Biochemist: How does a small protein grip a surface that mixes positively charged arginines with hydrophobic side chains and exposed backbone? That is the problem posed by this site on the ribonuclease P protein component from Ilumatobacteraceae.

The target: MIWRIRERDAFARLAREGSRIRTSSLWCTYLPDPGAEPPRLAFAIGRAVGPAVTRNRVRRRLRALLSTGVEPPPGWYLIGARPGVTELTFDQLRVELIALLAKIPSNSRTR

The starting minibinder, 82 residues long: ERNLELNVEEFYEVLKEYPEKKEALREIKKSVKELLKEGKPLRIFLADFKGNIFVIIEDEKEENILAPFFIDKEGNTYEIES

In silico complex, binder last:
């Protein structure tokens, strides 16, 4: 299960303090937070990806994957897509998203 | 680094400080114009952290986010969708 980012302060915190990861077609800025369970997500899909119909399709595919088995740890996530994302099949997108999220530490305890 | 709360007129003045992002900001101005045509009172938050810029357009009366935008250091604009 995933939730939406609904607070403007969350975006500012992500920009200031977020950790950044990437794959060939995706990027993510994130903040681990045990109190953010379920994880809170937003999607950053640029105009270079395509028209609104195309961008909405990319967002829906990512949300479907994240809701149904590719779920990040508790925290705040801004997931971005590069133009090449439109060339991926759904299964290729799943593989890339899994590879992206595998870069996130599953234990966010810091010392 | 800046974190500003602006009305529309103040937002337009602040945009003049970012000539290198003129094209990206023009698209955001277009979105502001469309939202104003709906008669909504707008409040705009701009956060600039080392050239990564968030612009958050809120309905001031309803206190909800209408349109969040991200502009990266390279000048690419992203519409953020929850």
């Amino acid at each position: 299960m995933i939730w939406r980012i609904r607070e403007r302060d969350a975006f500012a915190r992500l920009a200031r303090e977020g950790s950044r990861i990437r794959t060939s077609s995706l990027w993510c800025t994130y903040l681990p937070d045990p109190g953010a369970e379920p994880p809170r997500l937003a999607f950053a899909i640029g105009r270079a990806v395509g028209p609104a119909v195309t961008r909405n399709r990319v967002r829906r595919r990512l949300r479907a994957l994240l809701s149904t088995g590719v779920e990040p740890p508790p925290g705040w996530y801004l997931i971005g897509a590069r133009p090449g994302v439109t060339e991926l099949t759904f299964d290729q997108l799943r593989v890339e998203l899994i590879a992206l999220l595998a870069k996130i530490p599953s234990n966010s305890r810091t010392r | 680094e800046r974190n500003l709360e602006l009305n529309v007129e103040e937002f337009y003045e602040v945009l003049k400080e970012y000539p290198e992002k003129k094209e990206a900001l023009r698209e955001i101005k277009k979105s502001v114009k469309e939202l104003l045509k709906e008669g909504k009172p707008l409040r705009i938050f701009l956060a600039d952290f080392k050239g990564n810029i968030f612009v958050i357009i809120e309905d001031e009366k309803e206190e909800n986010i209408l349109a969040p935008f991200f502009i990266d250091k390279e000048g690419n604009t992203y519409e953020i969708e929850s």

Structural biologist: Every structure and effect here comes from prediction, with no binding measured. Each step mutates the parent, the best design so far, and is compared with it.

Biochemist: What does Y78K/I80V do?

Structural biologist: It scores below the parent. In the binder's fifth strand, Tyr78 lies against the target's Trp27, Ala44, Ile45 and Gly46, and Ile80 against its Phe11 and Leu78. Both mutations remove hydrophobic surface, but the variant has no reliable pose to apportion blame.

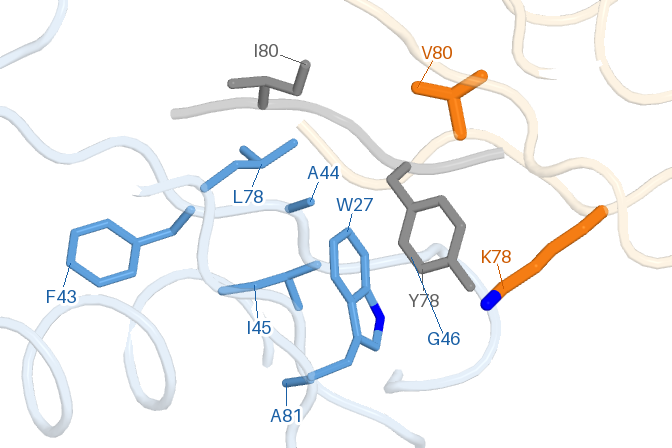
Y78K/I80V laid onto the parent's pose near target Trp27, Ala44 and Leu78, with old side chains gray, new ones orange and target residues blue. Dashes in these pictures mark polar contacts in a single prediction; some don't hold up in repeat predictions, and the text doesn't count them.

Biochemist: And F70V/S82V?

Structural biologist: This pair ranks lower, its placement uncertain. In the parent, Phe70 rests on the target's Trp27, while the terminal Ser82 hydrogen-bonds to the target's Ile5 backbone and, through its own backbone, to Arg63. Valine offers neither ring nor hydroxyl.

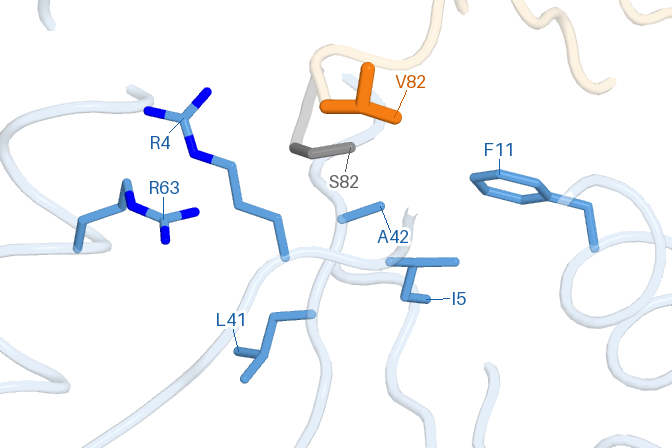
S82V beside target Arg4, Ile5 and Arg63.

Biochemist: What about F70V alone?

Structural biologist: It is predicted to diminish binding by itself. No dependable pose emerges, but valine is probably too short to replace the fourth-strand ring against target Trp27.

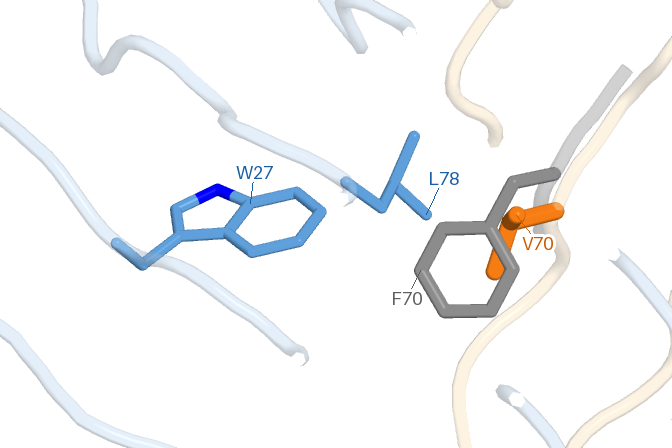
F70V with target Trp27 and Leu78.

Biochemist: And Y78K alone?

Structural biologist: It too scores below the parent, without a trustworthy pose. A flexible, charged lysine presumably substitutes poorly for a flat ring between the target's Trp27 and the strand carrying its Ala44.

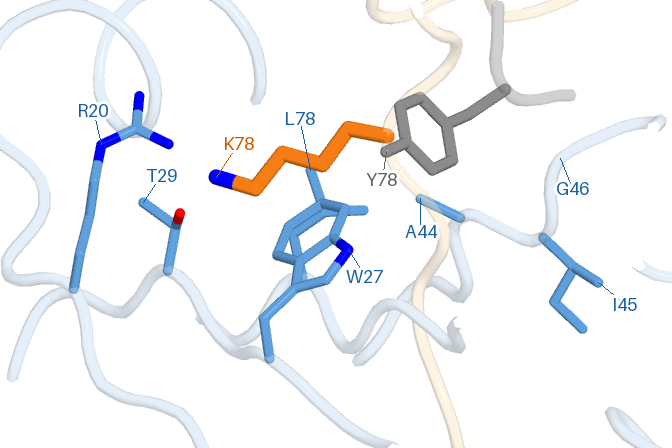
Y78K laid onto the parent's pose among target Trp27, Ala44, Ile45 and Gly46.

Biochemist: How does F49M/I56M fare?

Structural biologist: It ranks level with the parent, which stays. Phe49 covers the target's helical Ala12, Ala15 and Arg16, and Ile56 meets its Arg8 and Phe11. Methionines keep both positions hydrophobic, though their contacts are unresolved.

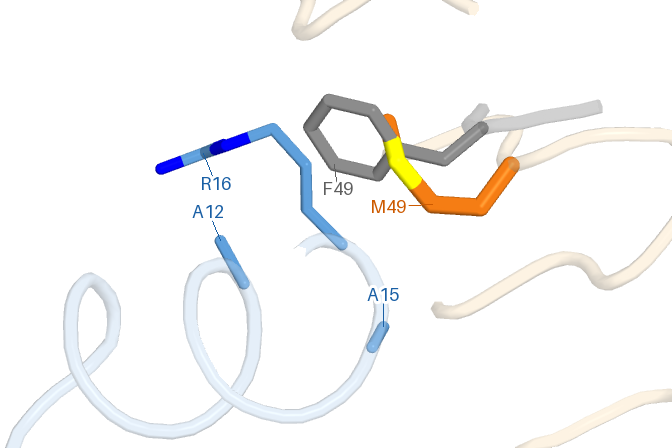
F49M beside target Ala12, Ala15 and Arg16.

Biochemist: What of F45Y?

Structural biologist: It scores about the same and is not kept. Phe45, in the second strand, leans on target Arg8. Tyrosine preserves the ring, but the pose is too uncertain to place its hydroxyl.

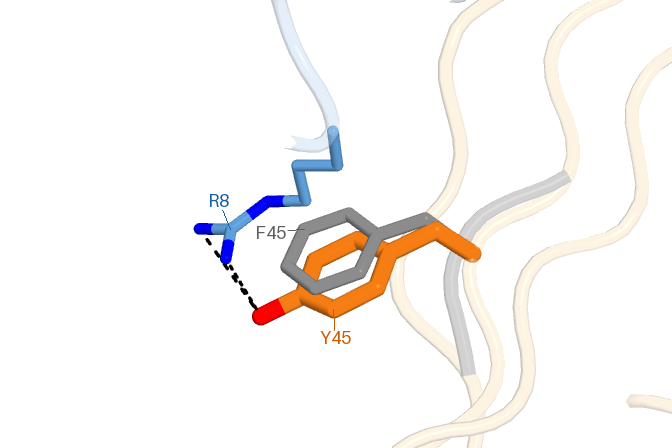
F45Y next to target Arg8.

Biochemist: And F54A/I80Y?

Structural biologist: The variant ranks lower. The binder's Phe54 and Ile80 share the target's Phe11 and Leu78, with Phe54 also reaching Ala15. Alanine could leave a gap, or tyrosine could crowd the patch; without a credible pose, either is possible.

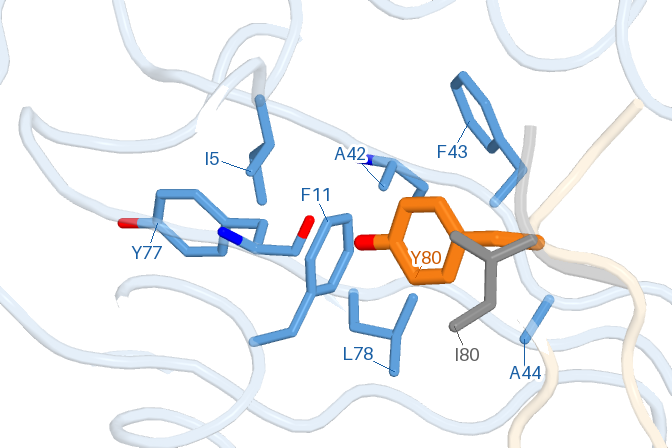
I80Y laid onto the parent's pose near target Phe11, Ala44 and Leu78.

Biochemist: What happens with R26E?

Structural biologist: It is predicted to boost binding and becomes the parent. Neither residue at this second-helix position steadily touches the target. Elsewhere, Thr77 gains packing and a backbone hydrogen bond with target Arg47, and Ile80 reaches target Ala44. Reversing the charge may suit so basic a partner.

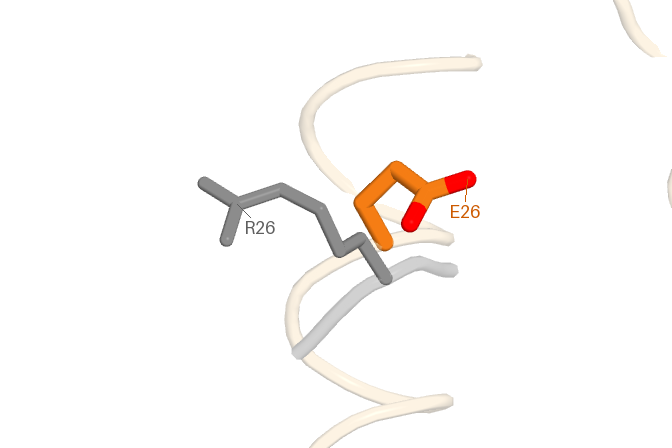
R26E, with no target residue close enough to draw.

Biochemist: And T77L?

Structural biologist: It scores above the parent and carries forward. Leucine keeps the backbone bond and packing with target Arg47, perhaps covering the arginine's hydrocarbon stem better. Binder Glu58 also gains packing against target Arg8.

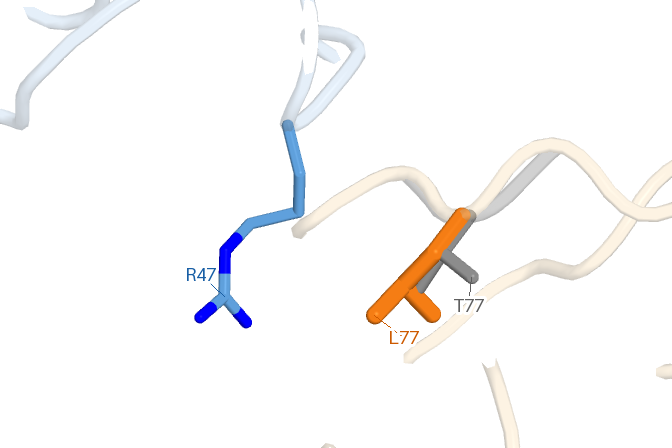
T77L against target Arg47.

Biochemist: What about F70R/E81D?

Structural biologist: It ranks far lower, with no convincing pose. Arginine replaces the ring on target Trp27 with a positive charge. Aspartate shortens binder Glu81, which pairs with the target's Phe43 backbone and lies along its Arg59. Either could contribute.

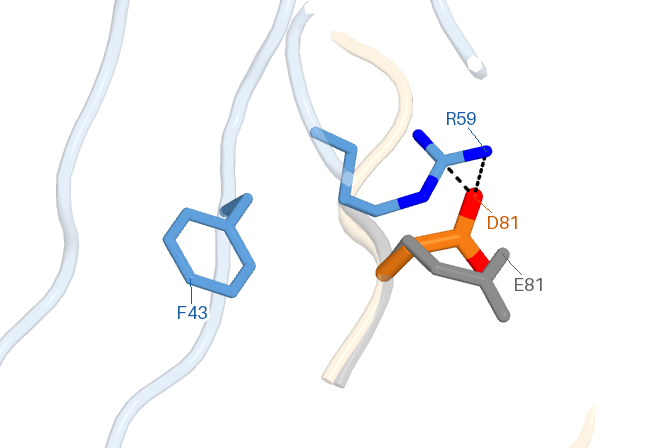
E81D near target Phe43 and Arg59.

Biochemist: And K33E?

Structural biologist: The ranking is essentially unchanged, so the parent stays. This second-helix position makes no lasting target contact with either residue. Evidently not every added negative charge helps.

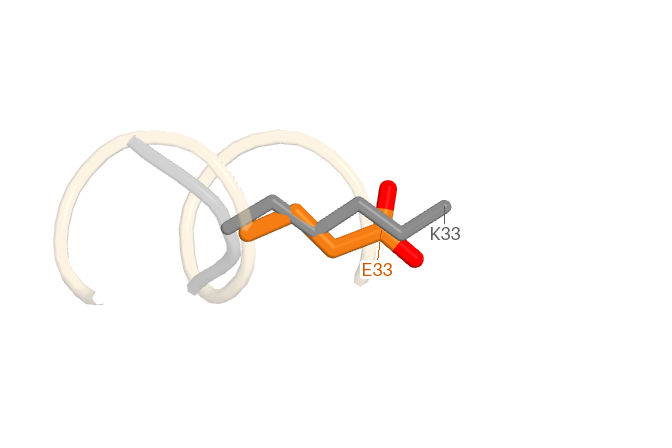
K33E, with no target residue near enough to show.

Biochemist: What does A47I/F54Y do?

Structural biologist: It scores above the parent, and both mutations stay. Binder Ile47 reaches target Ala12, which the alanine did not, while Tyr54 keeps the contacts with target Phe11, Ala15 and Leu78. Packing of binder Phe45 on Ala12 and Glu58 on Arg8 is lost. Better filling against the helix is plausible, but the credit is unassigned.

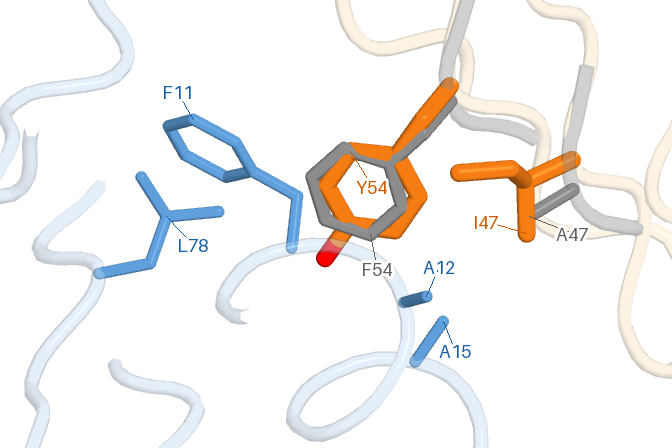
A47I/F54Y facing target Phe11, Ala12, Ala15 and Leu78.

Biochemist: And N3I/E79D?

Structural biologist: Together they are predicted to boost binding, giving a new parent. Ile3 only grazes target Ala12 and Arg16. Asp79 loses packing on target Arg47 but retains salt bridges to Arg47 and Arg55 and the backbone bond to Ile45. Binder Ile65 gains target Glu7 and Phe11, and Glu58 replaces Ile56 in packing on Arg8. These shifts reveal no single cause.

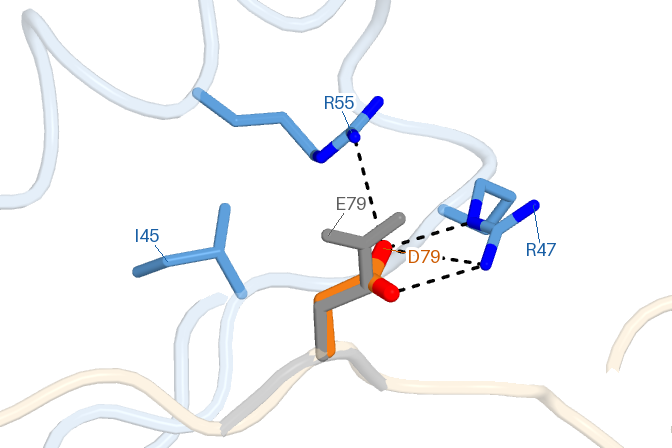
E79D with target Ile45, Arg47 and Arg55.

Biochemist: How about I47V?

Structural biologist: It ranks lower. Valine still touches target Ala12, and binder Ile56 regains target Arg8, so the contacts hardly explain it. Isoleucine's extra carbon may fill the space more snugly.

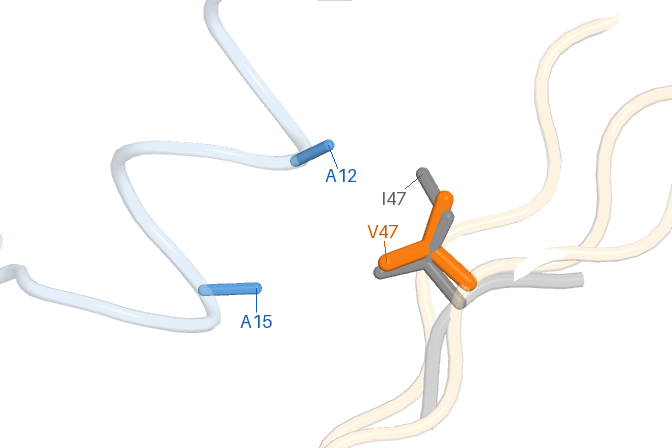
I47V beside target Ala12 and Ala15.

Biochemist: And F69R/E81Q?

Structural biologist: They score below the parent. Where Phe69 brushed target Arg47, arginine puts like charges together, and binder Glu27 loses its salt bridge there. Gln81 keeps its backbone pairing but trades the salt bridge with target Arg59 for a hydrogen bond. Binder Ile65 also loses its packing. Both mutations plausibly worsen the charge match.

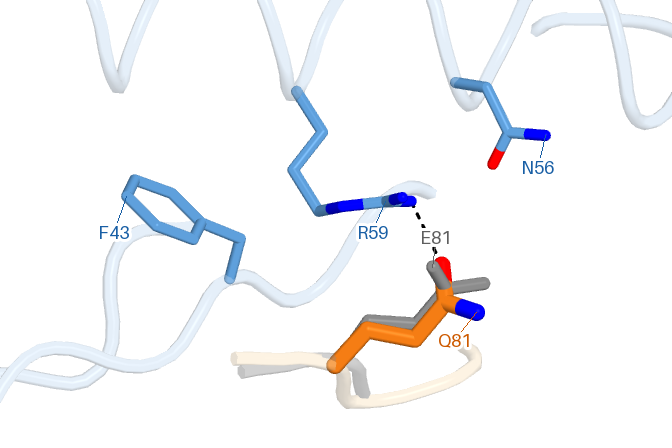
E81Q near target Phe43, Asn56 and Arg59.

Biochemist: What of N7T/P68A?

Structural biologist: The pair ranks higher and is kept. Loop position 7 has no steady target contact either way, and fourth-strand Ala68 gives up proline's faint touch on target Phe11. Contacts do not account for the gain, though removing proline might let that strand sit more regularly.

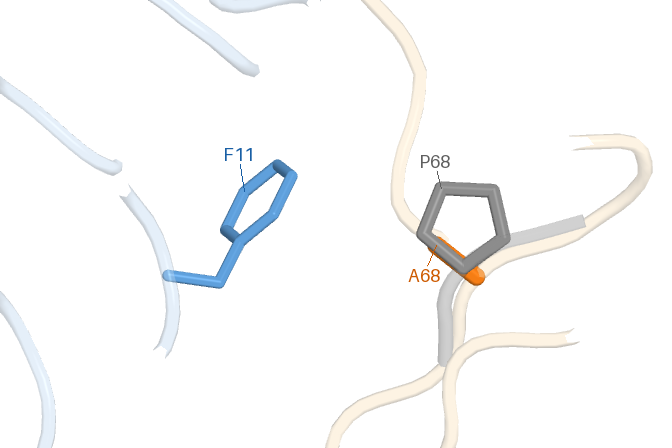
P68A near target Phe11.

Biochemist: And F70Q/S82V?

Structural biologist: This is predicted to diminish binding. Gln70 only skims target Trp27. Val82 packs against target Phe11 but forfeits serine's contacts with Arg4, Ile5 and Arg63. New salt bridges from binder Glu81 to Arg4 and Arg63 apparently do not compensate.

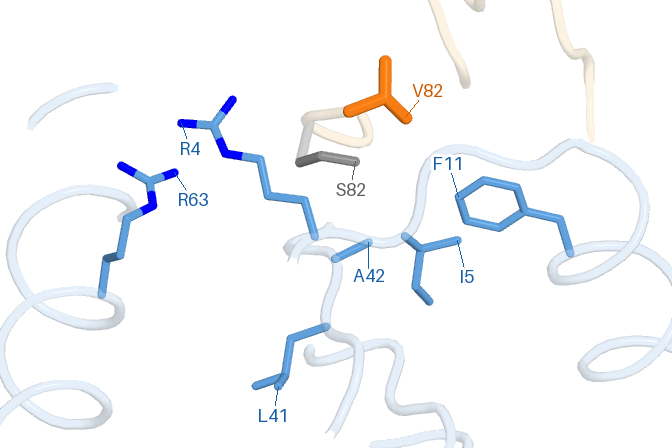
S82V among target Arg4, Ile5, Phe11 and Arg63.

Biochemist: What does I47M/I65Q do?

Structural biologist: It scores below the parent. Met47 makes only glancing contact with target Arg8, Phe11 and Ala12, and the loop's Gln65 loses isoleucine's packing on target Glu7. Binder Glu1 gains a salt bridge to target Arg16 and Phe49 reaches Ala12, but looser packing seems to outweigh them.

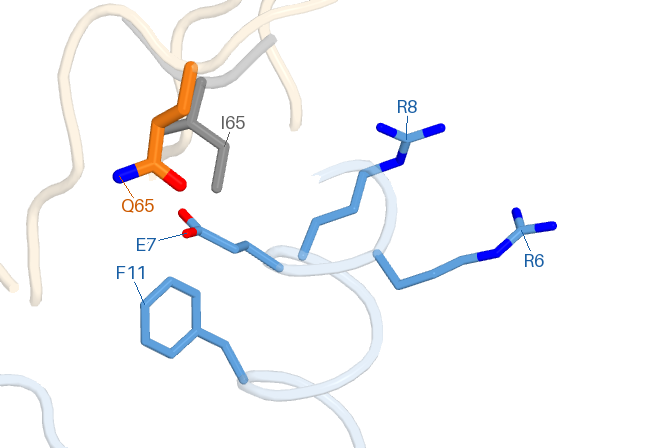
I65Q near target Glu7, Arg8 and Phe11.

Biochemist: Which design comes out best?

Structural biologist: The one carrying N3I/N7T/R26E/A47I/F54Y/P68A/T77L/E79D. It ranks far higher than the start, with a confidently predicted interface.

Its sequence: ERILELTVEEFYEVLKEYPEKKEALEEIKKSVKELLKEGKPLRIFLIDFKGNIYVIIEDEKEENILAAFFIDKEGNLYDIES

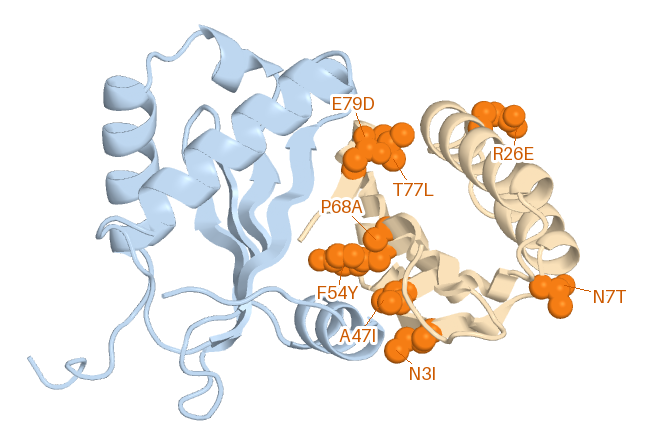
The final complex, with the target pale blue, the binder pale orange and side chains differing from the start as orange spheres.

Biochemist: So what does this target want?

Structural biologist: The predictions favor a binder strand whose positions 77, 79 and 81 pair with the backbone of the target's Arg47, Ile45 and Phe43. Along it they favor leucine at 77, an acid at 79 for the target's Arg47 and Arg55, and glutamate at 81 beside its Arg59. The binder's Ser82 hydrogen-bonds at the end, while its Glu27 and Glu58 meet the target's Arg47 and Arg8.

They also favor aromatic rings at binder positions 70 and 78 against the target's Trp27. The binder's Tyr54, Ile56 and Ile80 cover the target's Phe11, and isoleucine at 47 suits its Ala12 better than valine.

Avoid swapping the ring at 70 for valine or the one at 78 for lysine. On the weaker evidence of paired mutations, also avoid positive charge near the target's Arg47, removing the acid at 81, and replacing the terminal serine with valine.